Scientist: The target is an AlpA family transcriptional regulator from Succinatimonas hippei, possibly just one domain of it. The binder is a nanobody, numbered sequentially along its chain rather than by an antibody scheme.

Target sequence: MPKEKLLRPKQTAEMLGCGVSTLWRWVKTLDNFPQPKKISSKITVWKESDLLSWIEQKFSKDEFHA

Starting nanobody: QVQLVESGGGLVQAGGSLRLSCAVSGRTSSVLMVGWFRQAPGKEREFVATILWSSGSTLYADSVKGRFTISRDTAKNMVFLQMNSLKIEDTALYYCAVAERFPLGRHRSESAYAYWGQGTQVTVSS

In silico complex, binder last:
């Protein structure tokens, strides 16, 4: 029974291959980008499952380009 | 660190088949994607196929689509490349490679992959 993995901003940016400032820009600018959740006044996280789903969507689109 | 070891290369006649294996070890929890690349003599290394570790979704170079199949076994940390209907132009040194980060459309680019094996030779004869 694996628990949902939660990623902080730096971990999320690392997984997506971008900088933290780019990550926050995507949160604000991309319609379907995974939204973080504030779990306390000082802690903001993403669900790994949401990030993986978004990666899958982008990966699948590339397959249909060819 | 992630370590990769390819195997299964060899000499095969045109029209034949081979199955390449890639054993992935080390920090395997960080693996996002595993790809195959190949380099023929005098040419640049080129993308062959890639698989997304979490879902098993795959992408192929047009030159191998319909003939090659990439697959993975998550329990054994193995990736395979089944190569059917081999042609002389498929002769190359075949590498597996790991990406730990999502490449944002660069999944076909060598620069998206951080760890590489030493390669296994596939030679297709007439």
């Amino acid at each position: 029974m694996p628990k949902e993995k939660l990623l902080r901003p730096k971990q999320t940016a690392e997984m997506l291959g971008c900088g933290v400032s780019t990550l926050w820009r995507w949160v604000k600018t991309l319609d379907n980008f995974p939204q973080p959740k504030k779990i306390s006044s000082k802690i903001t996280v993403w669900k790994e499952s949401d990030l993986l789903s978004w990666i899958e969507q982008k990966f699948s689109k590339d397959e249909f380009h060819a | 660190q992630v370590q990769l070891v390819e195997s299964g290369g060899g000499l095969v006649q045109a029209g034949g088949s081979l199955r390449l294996s890639c054993a992935v070890s080390g920090r395997t929890s960080s693996v996002l994607m595993v790809g195959w690349f190949r380099q023929a003599p005098g040419k640049e290394r080129e993308f062959v196929a890639t698989i997304l570790w979490s879902s098993g979704s795959t992408l192929y170079a047009d030159s191998v689509k319909g003939r090659f199949t990439i697959s993975r076994d998550t329990a054994k940390n193995m990736v395979f490349l089944q190569m059917n209907s081999l042609k002389i132009e498929d002769t190359a040194l075949y590498y597996c490679a790991v990406a730990e980060r999502f490449p944002l459309g660069r999944h076909r680019s060598e620069s998206a992959y951080a760890y590489w094996g030493q390669g296994t030779q596939v030679t297709v004869s007439s």

Where is the site?

Colleague: It is mostly helical, covering target residues Glu14 to Cys18, Trp26, and Leu52 onward into the terminal loop. The nanobody's CDR2 lies against target Ile55, Glu56 and Phe59, while CDR3 reaches Met15, Trp26 and Trp54. All structures and changes in binding here are computed, not measured.

Scientist: Take the starting design as the template, meaning the best so far. Judge the L52V/S55Y/S57L variant: does binding drop?

Colleague: Yes, it is predicted to drop. In the template, binder Leu52 rests on target Ile55, Glu56 and Phe59, and both serines hydrogen-bond to Glu56. The variant has no reliable pose. Shortening the leucine and replacing both small donors could each contribute.

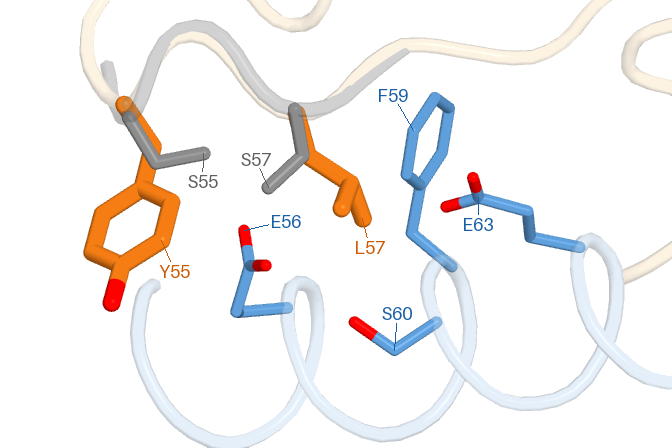
S55Y and S57L, overlaid on the earlier pose near target Glu56, Phe59 and Ser60, with old side chains gray, new ones orange and target residues blue. Throughout, dashed lines are the polar contacts of just the one model drawn; the description keeps to bonds found in a majority of the models.

Scientist: Identify the impact of S55I/L104D/G105H.

Colleague: Predicted binding strength decreases, and the placement becomes uncertain. Isoleucine cannot make the binder Ser55 hydrogen bond to target Glu56, and aspartate puts a charge where CDR3's Leu104 lay against target Trp26. Binder Gly105 only grazed target Asp62. The three effects cannot be separated.

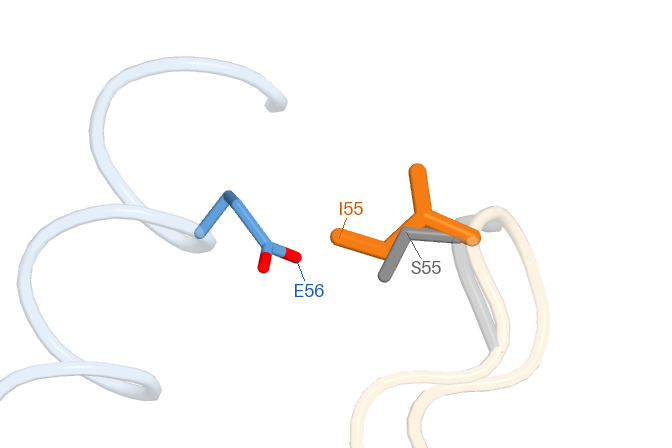
S55I beside target Glu56, overlaid on the earlier pose.

Scientist: Does V31I/L32F/S57G bring stronger binding than the template?

Colleague: No, modelled binding weakens, with no dependable pose. In CDR1, Val31 had no lasting contact, and Leu32 only brushed target Met15, Leu52 and Ile55. Glycine at binder position 57 gives up the hydroxyl that bonded to target Glu56, though the larger CDR1 side chains may also matter.

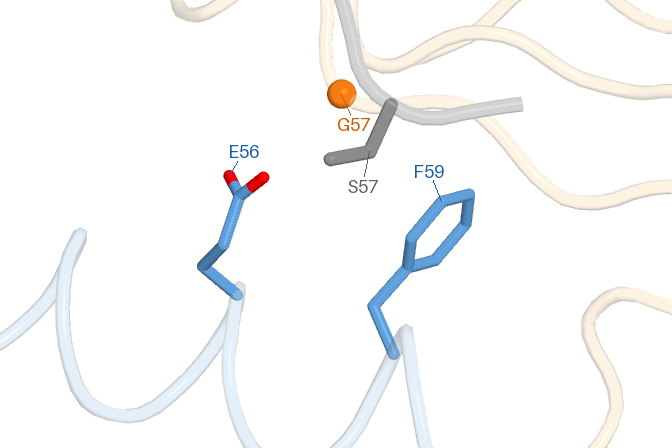
S57G with target Glu56 and Phe59.

Scientist: What does S54Y/L104Q/G105E do to affinity?

Colleague: It leaves predicted affinity about the same, so the template stays. Binder Tyr54 lies against target Leu52, as the serine did. Binder Gln104 trades packing on target Trp26 for a hydrogen bond to the Gly17 backbone, and binder Glu105 just skims target Phe64. Gains and losses may cancel.

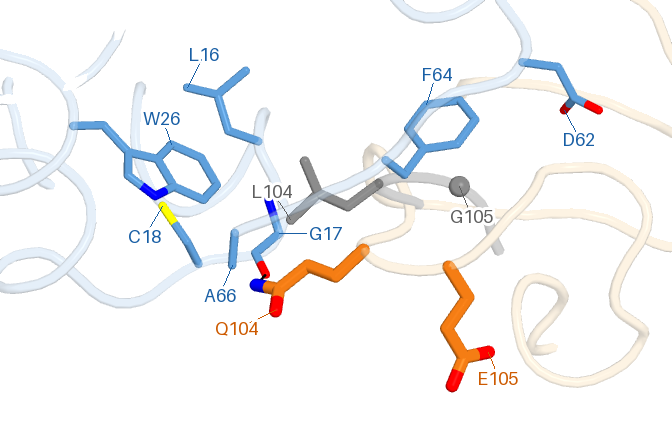
L104Q and G105E near target Gly17, Trp26, Asp62 and Phe64.

Scientist: What is your best estimate for L59K: does it strengthen, weaken or preserve binding?

Colleague: It strengthens it, by this estimate. CDR2's Leu59 simply packed against target Phe59. Lysine keeps that contact and adds hydrogen bonds to the backbone of target Phe59 and Ser60, although binder His107 stops packing on target Asp62. Lysine probably suits this spot because its carbon chain can lie along the ring while its amine reaches carbonyls at the helix end. This becomes the template.

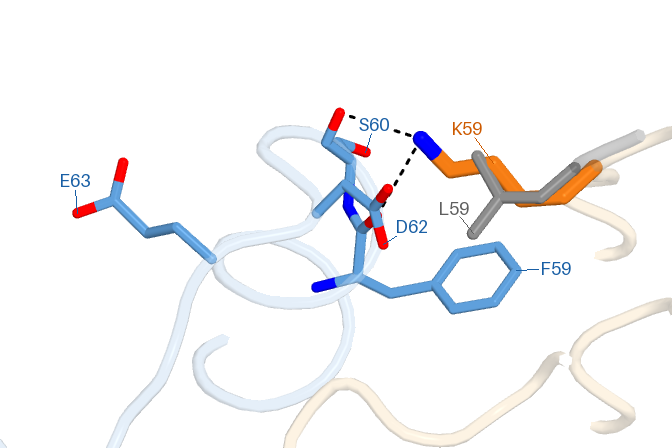
L59K with target Phe59, Ser60, Asp62 and Glu63.

Scientist: Does S57G alone make this a weaker binder?

Colleague: Yes, a weaker one in the prediction. Binder Ser57 hydrogen-bonded to target Glu56 and packed on Phe59, whereas glycine loses the bond and hardly reaches the ring. This single edit suggests that the small hydroxyl side chain matters, though glycine may also loosen the loop.

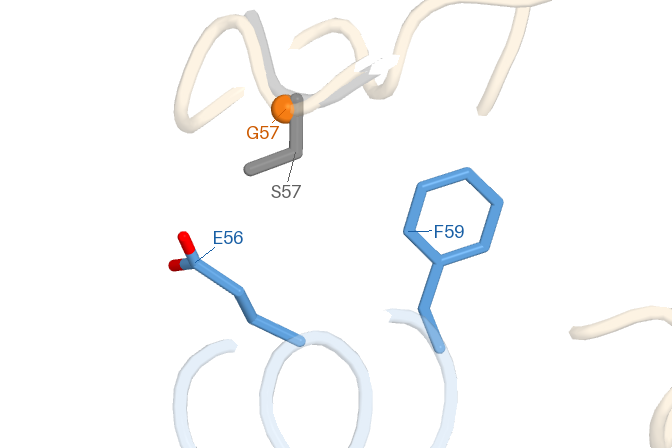
S57G beside target Glu56 and Phe59.

Scientist: Judge L52Y: does binding drop?

Colleague: Yes, predicted binding drops sharply. Binder Leu52 sat among target Ile55, Glu56 and Phe59, and with tyrosine no convincing pose emerges. I infer a close fit against the helix that accepts leucine's shape but not a long, rigid ring.

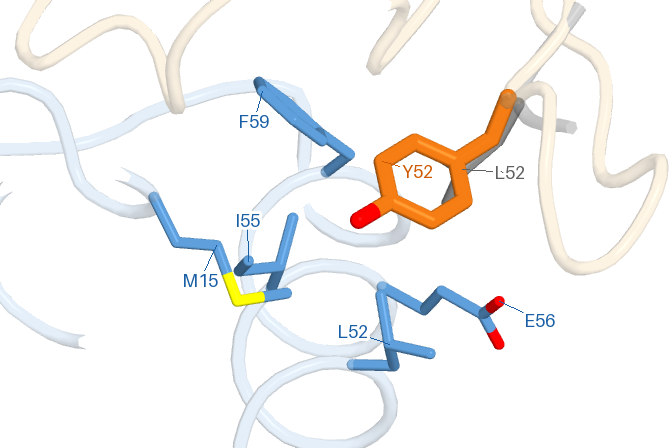
L52Y among target Leu52, Ile55, Glu56 and Phe59.

Scientist: What is the impact of M33I/S55H/L104M?

Colleague: Computed binding strength increases. CDR1's Ile33 keeps methionine's contact with target Phe59. Binder His55 gives up serine's hydrogen bond to target Glu56 but packs against both Glu56 and Leu52. Binder Leu104, which in this template touches target Phe64, becomes a methionine spanning Phe64 and Trp26. Flexible methionine often fits well between aromatic rings, so broader packing is a plausible cause, but no edit can be credited alone. All three enter the template.

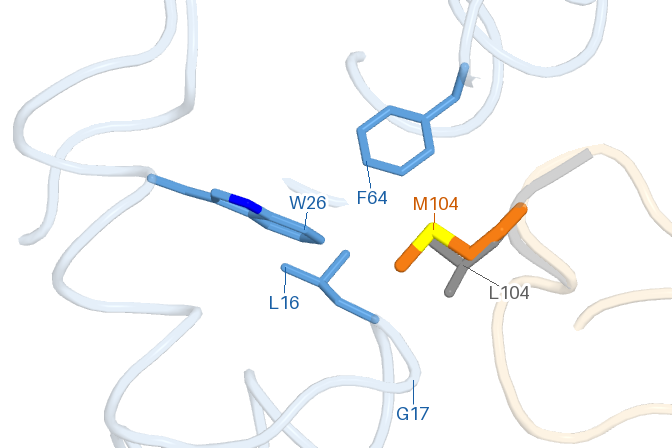
L104M with target Leu16, Gly17, Trp26 and Phe64.

Scientist: Does L32G/T50E/S54F bind more strongly than that template?

Colleague: No, predicted binding is much weaker, and the nanobody finds no settled position. Glycine removes the binder Leu32 side chain, which now packs on target Ile55. Glutamate puts a charge where binder Thr50 met target Phe59. Binder Phe54 adds bulk by target Leu52, but tyrosine was tolerated there in an earlier combination, so I suspect the other two more.

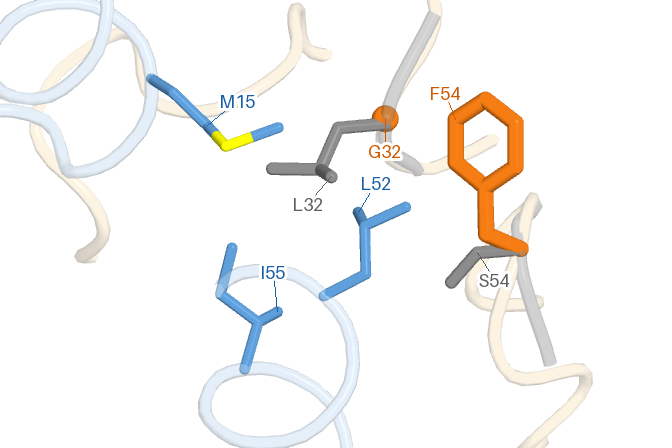
S54F and L32G, overlaid on the earlier pose near target Met15, Leu52 and Ile55.

Scientist: What happens to affinity with L32T/R101K/M104E?

Colleague: Modelled affinity falls a long way. Binder Thr32 loses leucine's contact with target Ile55, and binder Glu104 loses methionine's contacts with Trp26 and Phe64. In CDR3, Lys101 still touches target Gly17 but lacks arginine's hydrogen bond to the Glu14 backbone. Binder Phe102 also slips off target Leu16 and Trp54, and binder Lys59 shifts its packing from Ser60 to Glu63. The widespread loss of nonpolar contact is a likely cause.

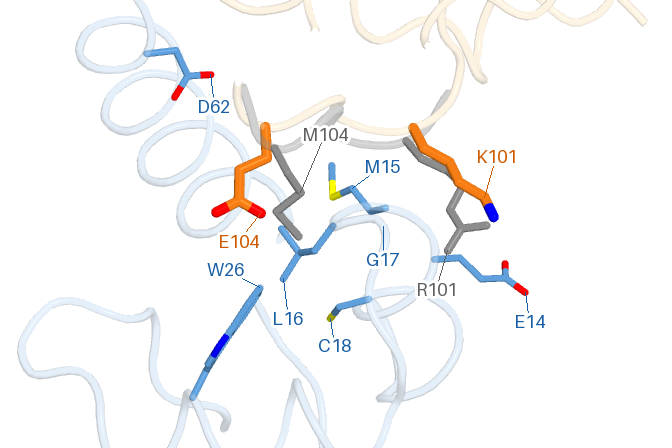
R101K and M104E near target Glu14, Gly17 and Trp26.

Scientist: By your estimate, does K59S strengthen, weaken or preserve binding?

Colleague: It is expected to weaken it. In this template, binder Lys59 packs on target Phe59 and Ser60, hydrogen-bonds to their backbone and forms a salt bridge with Asp62. Serine makes only a faint contact with Phe59. Polarity alone seems insufficient: leucine had the nonpolar surface, serine has a donor, and lysine offers both, with reach and charge.

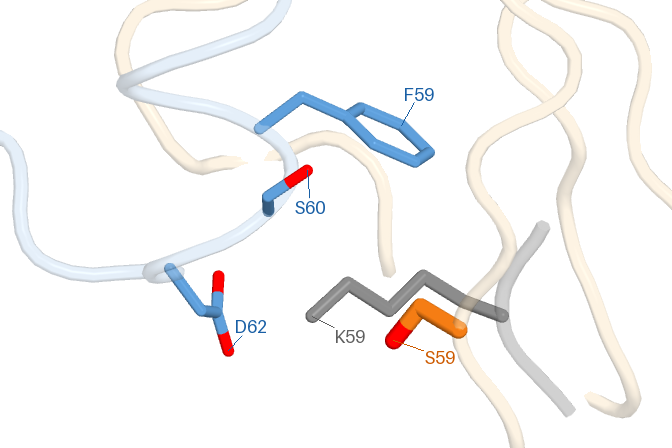
K59S with target Phe59, Ser60 and Asp62.

Scientist: Is L32S/H55K/F102K a weaker binder?

Colleague: Yes, far weaker as modelled, with no trustworthy pose. Binder Phe102 lay against target Leu16, Trp54, Ile55 and Lys58, while its backbone hydrogen-bonded to that of Met15. Lysine would bring a charge into that largely hydrophobic pocket, near another lysine. The variant also replaces binder Leu32 on target Ile55 and binder His55 on target Leu52 and Glu56, so the blame may be shared.

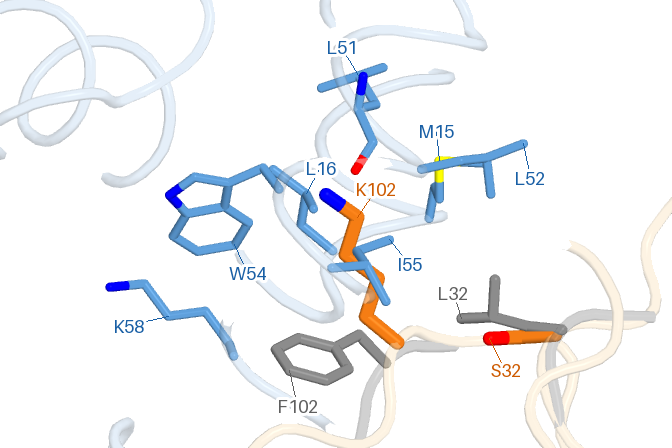
F102K and L32S, overlaid on the earlier pose near target Met15, Leu16, Trp54, Ile55 and Lys58.

Scientist: Judge S57T/R101Q/H107E: does binding drop?

Colleague: No, predicted binding climbs. Binder Thr57 keeps serine's hydrogen bond to target Glu56 and extends its packing from Phe59 to Glu56 and Ser60, plausibly through the added methyl. Binder Gln101 preserves arginine's contacts with target Glu14 and Gly17 without the charge. In CDR3, Glu107 touches target Phe59 as histidine did, but sits near the similarly charged Asp62. Binder Lys59 also loses its backbone bond to target Ser60. The contacts only partly explain the gain, and the three edits join the template together.

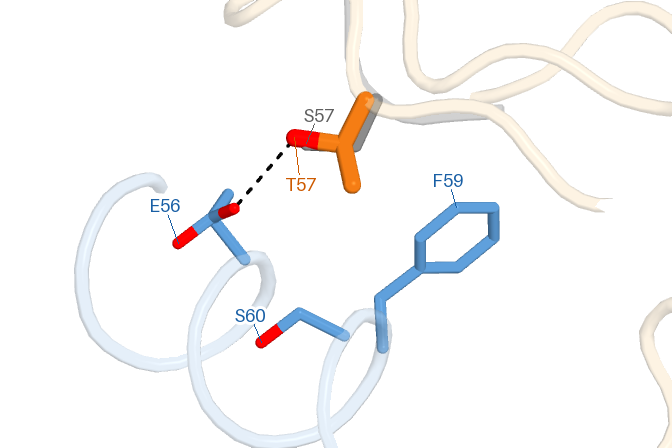
S57T with target Glu56, Phe59 and Ser60.

Scientist: Identify the impact of T50F/L52Y/T57M.

Colleague: Predicted binding strength decreases greatly, and no clear pose remains. Binder Thr50, Leu52 and Thr57 all touched target Phe59, and each is now larger, which may crowd the ring. Methionine also cannot replace threonine's hydrogen bond to target Glu56. L52Y was very damaging alone, so it could account for much of this.

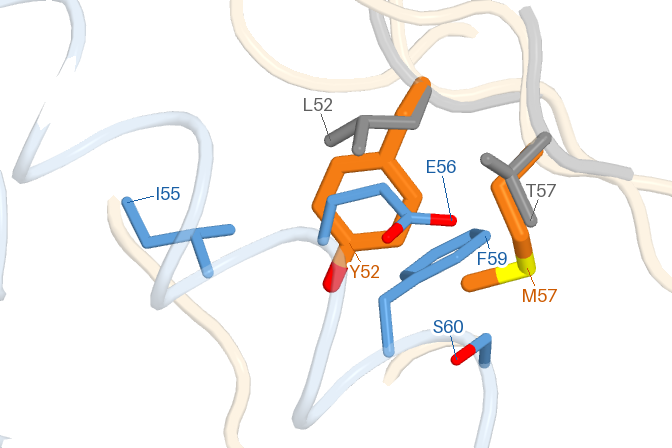
T57M and L52Y, overlaid on the earlier pose near target Ile55, Glu56, Phe59 and Ser60.

Scientist: Does S54Y/T57M/M104Y bring stronger binding?

Colleague: No, computed binding weakens greatly. Binder Tyr54 still meets target Leu52. Binder Tyr104 keeps methionine's Trp26 and Phe64 contacts, adds target Leu16 and Trp54, and hydrogen-bonds to the Leu16 backbone. But binder Met57, while packing as threonine did, loses the bond to target Glu56. The binder's Gln101 bond to Glu14 and its Arg108 salt bridge with Asp62 also vanish. The extra packing apparently cannot make up for those polar links.

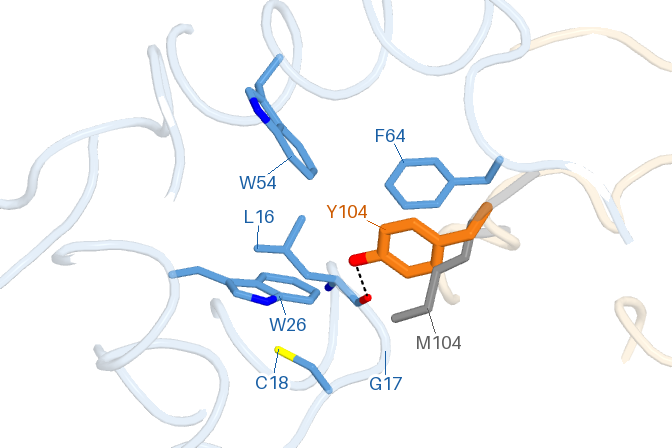
M104Y among target Leu16, Trp26, Trp54 and Phe64.

Scientist: What does I33Q do to affinity?

Colleague: It leaves predicted affinity roughly unchanged. Binder Ile33 packed on target Phe59, which glutamine scarcely reaches. Binder Leu32 moves from target Ile55 to Met15, and binder Phe102 gains target Met15 and Leu52 while leaving Lys58. The salt bridge from binder Arg108 to target Asp62 is lost. Repacking may compensate, and the template keeps isoleucine.

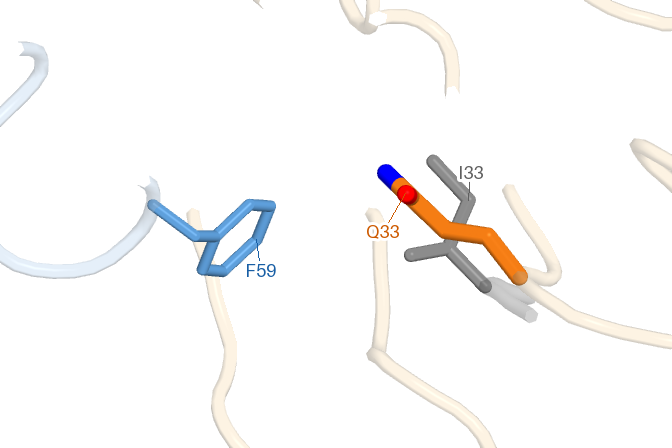
I33Q beside target Phe59.

Scientist: Which design is best overall?

Colleague: The one carrying M33I/S55H/S57T/L59K/R101Q/L104M/H107E. It is predicted to bind far better than the start, with moderate confidence in its interface.

Its sequence: QVQLVESGGGLVQAGGSLRLSCAVSGRTSSVLIVGWFRQAPGKEREFVATILWSHGTTKYADSVKGRFTISRDTAKNMVFLQMNSLKIEDTALYYCAVAEQFPMGRERSESAYAYWGQGTQVTVSS

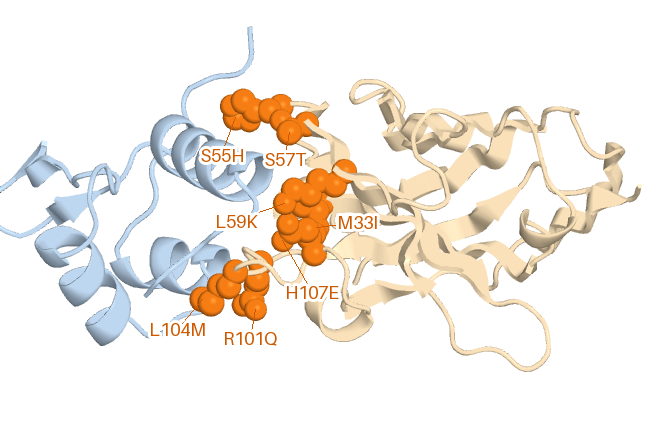
The whole final complex, with the target pale blue, the binder pale orange and side chains that differ from the start as orange spheres.

Scientist: What does this target want from a binder?

Colleague: The predictions favor close packing around target Phe59, flanked by polar links. The clearest preferences, from single edits, lie in the binder's CDR2: leucine at 52, a small hydroxyl side chain at 57 to bond with target Glu56, and lysine at 59 to reach the helix end and Asp62.

With less certainty, they favor binder Phe102 in the pocket by target Leu16, Trp54 and Ile55, Met104 between target Trp26 and Phe64, and a donor at 101 that reaches the target Glu14 backbone. The best design also retains binder Leu32 and Thr50 and places His55 against the helix. Binder position 33 seems more forgiving.

Avoid tyrosine at binder position 52, losing the hydroxyl at 57, or shortening the lysine at 59 to serine. Replacing Leu32 or Thr50, or putting a charge at 102 or 104, also accompanied weaker predicted binding, though always alongside other edits.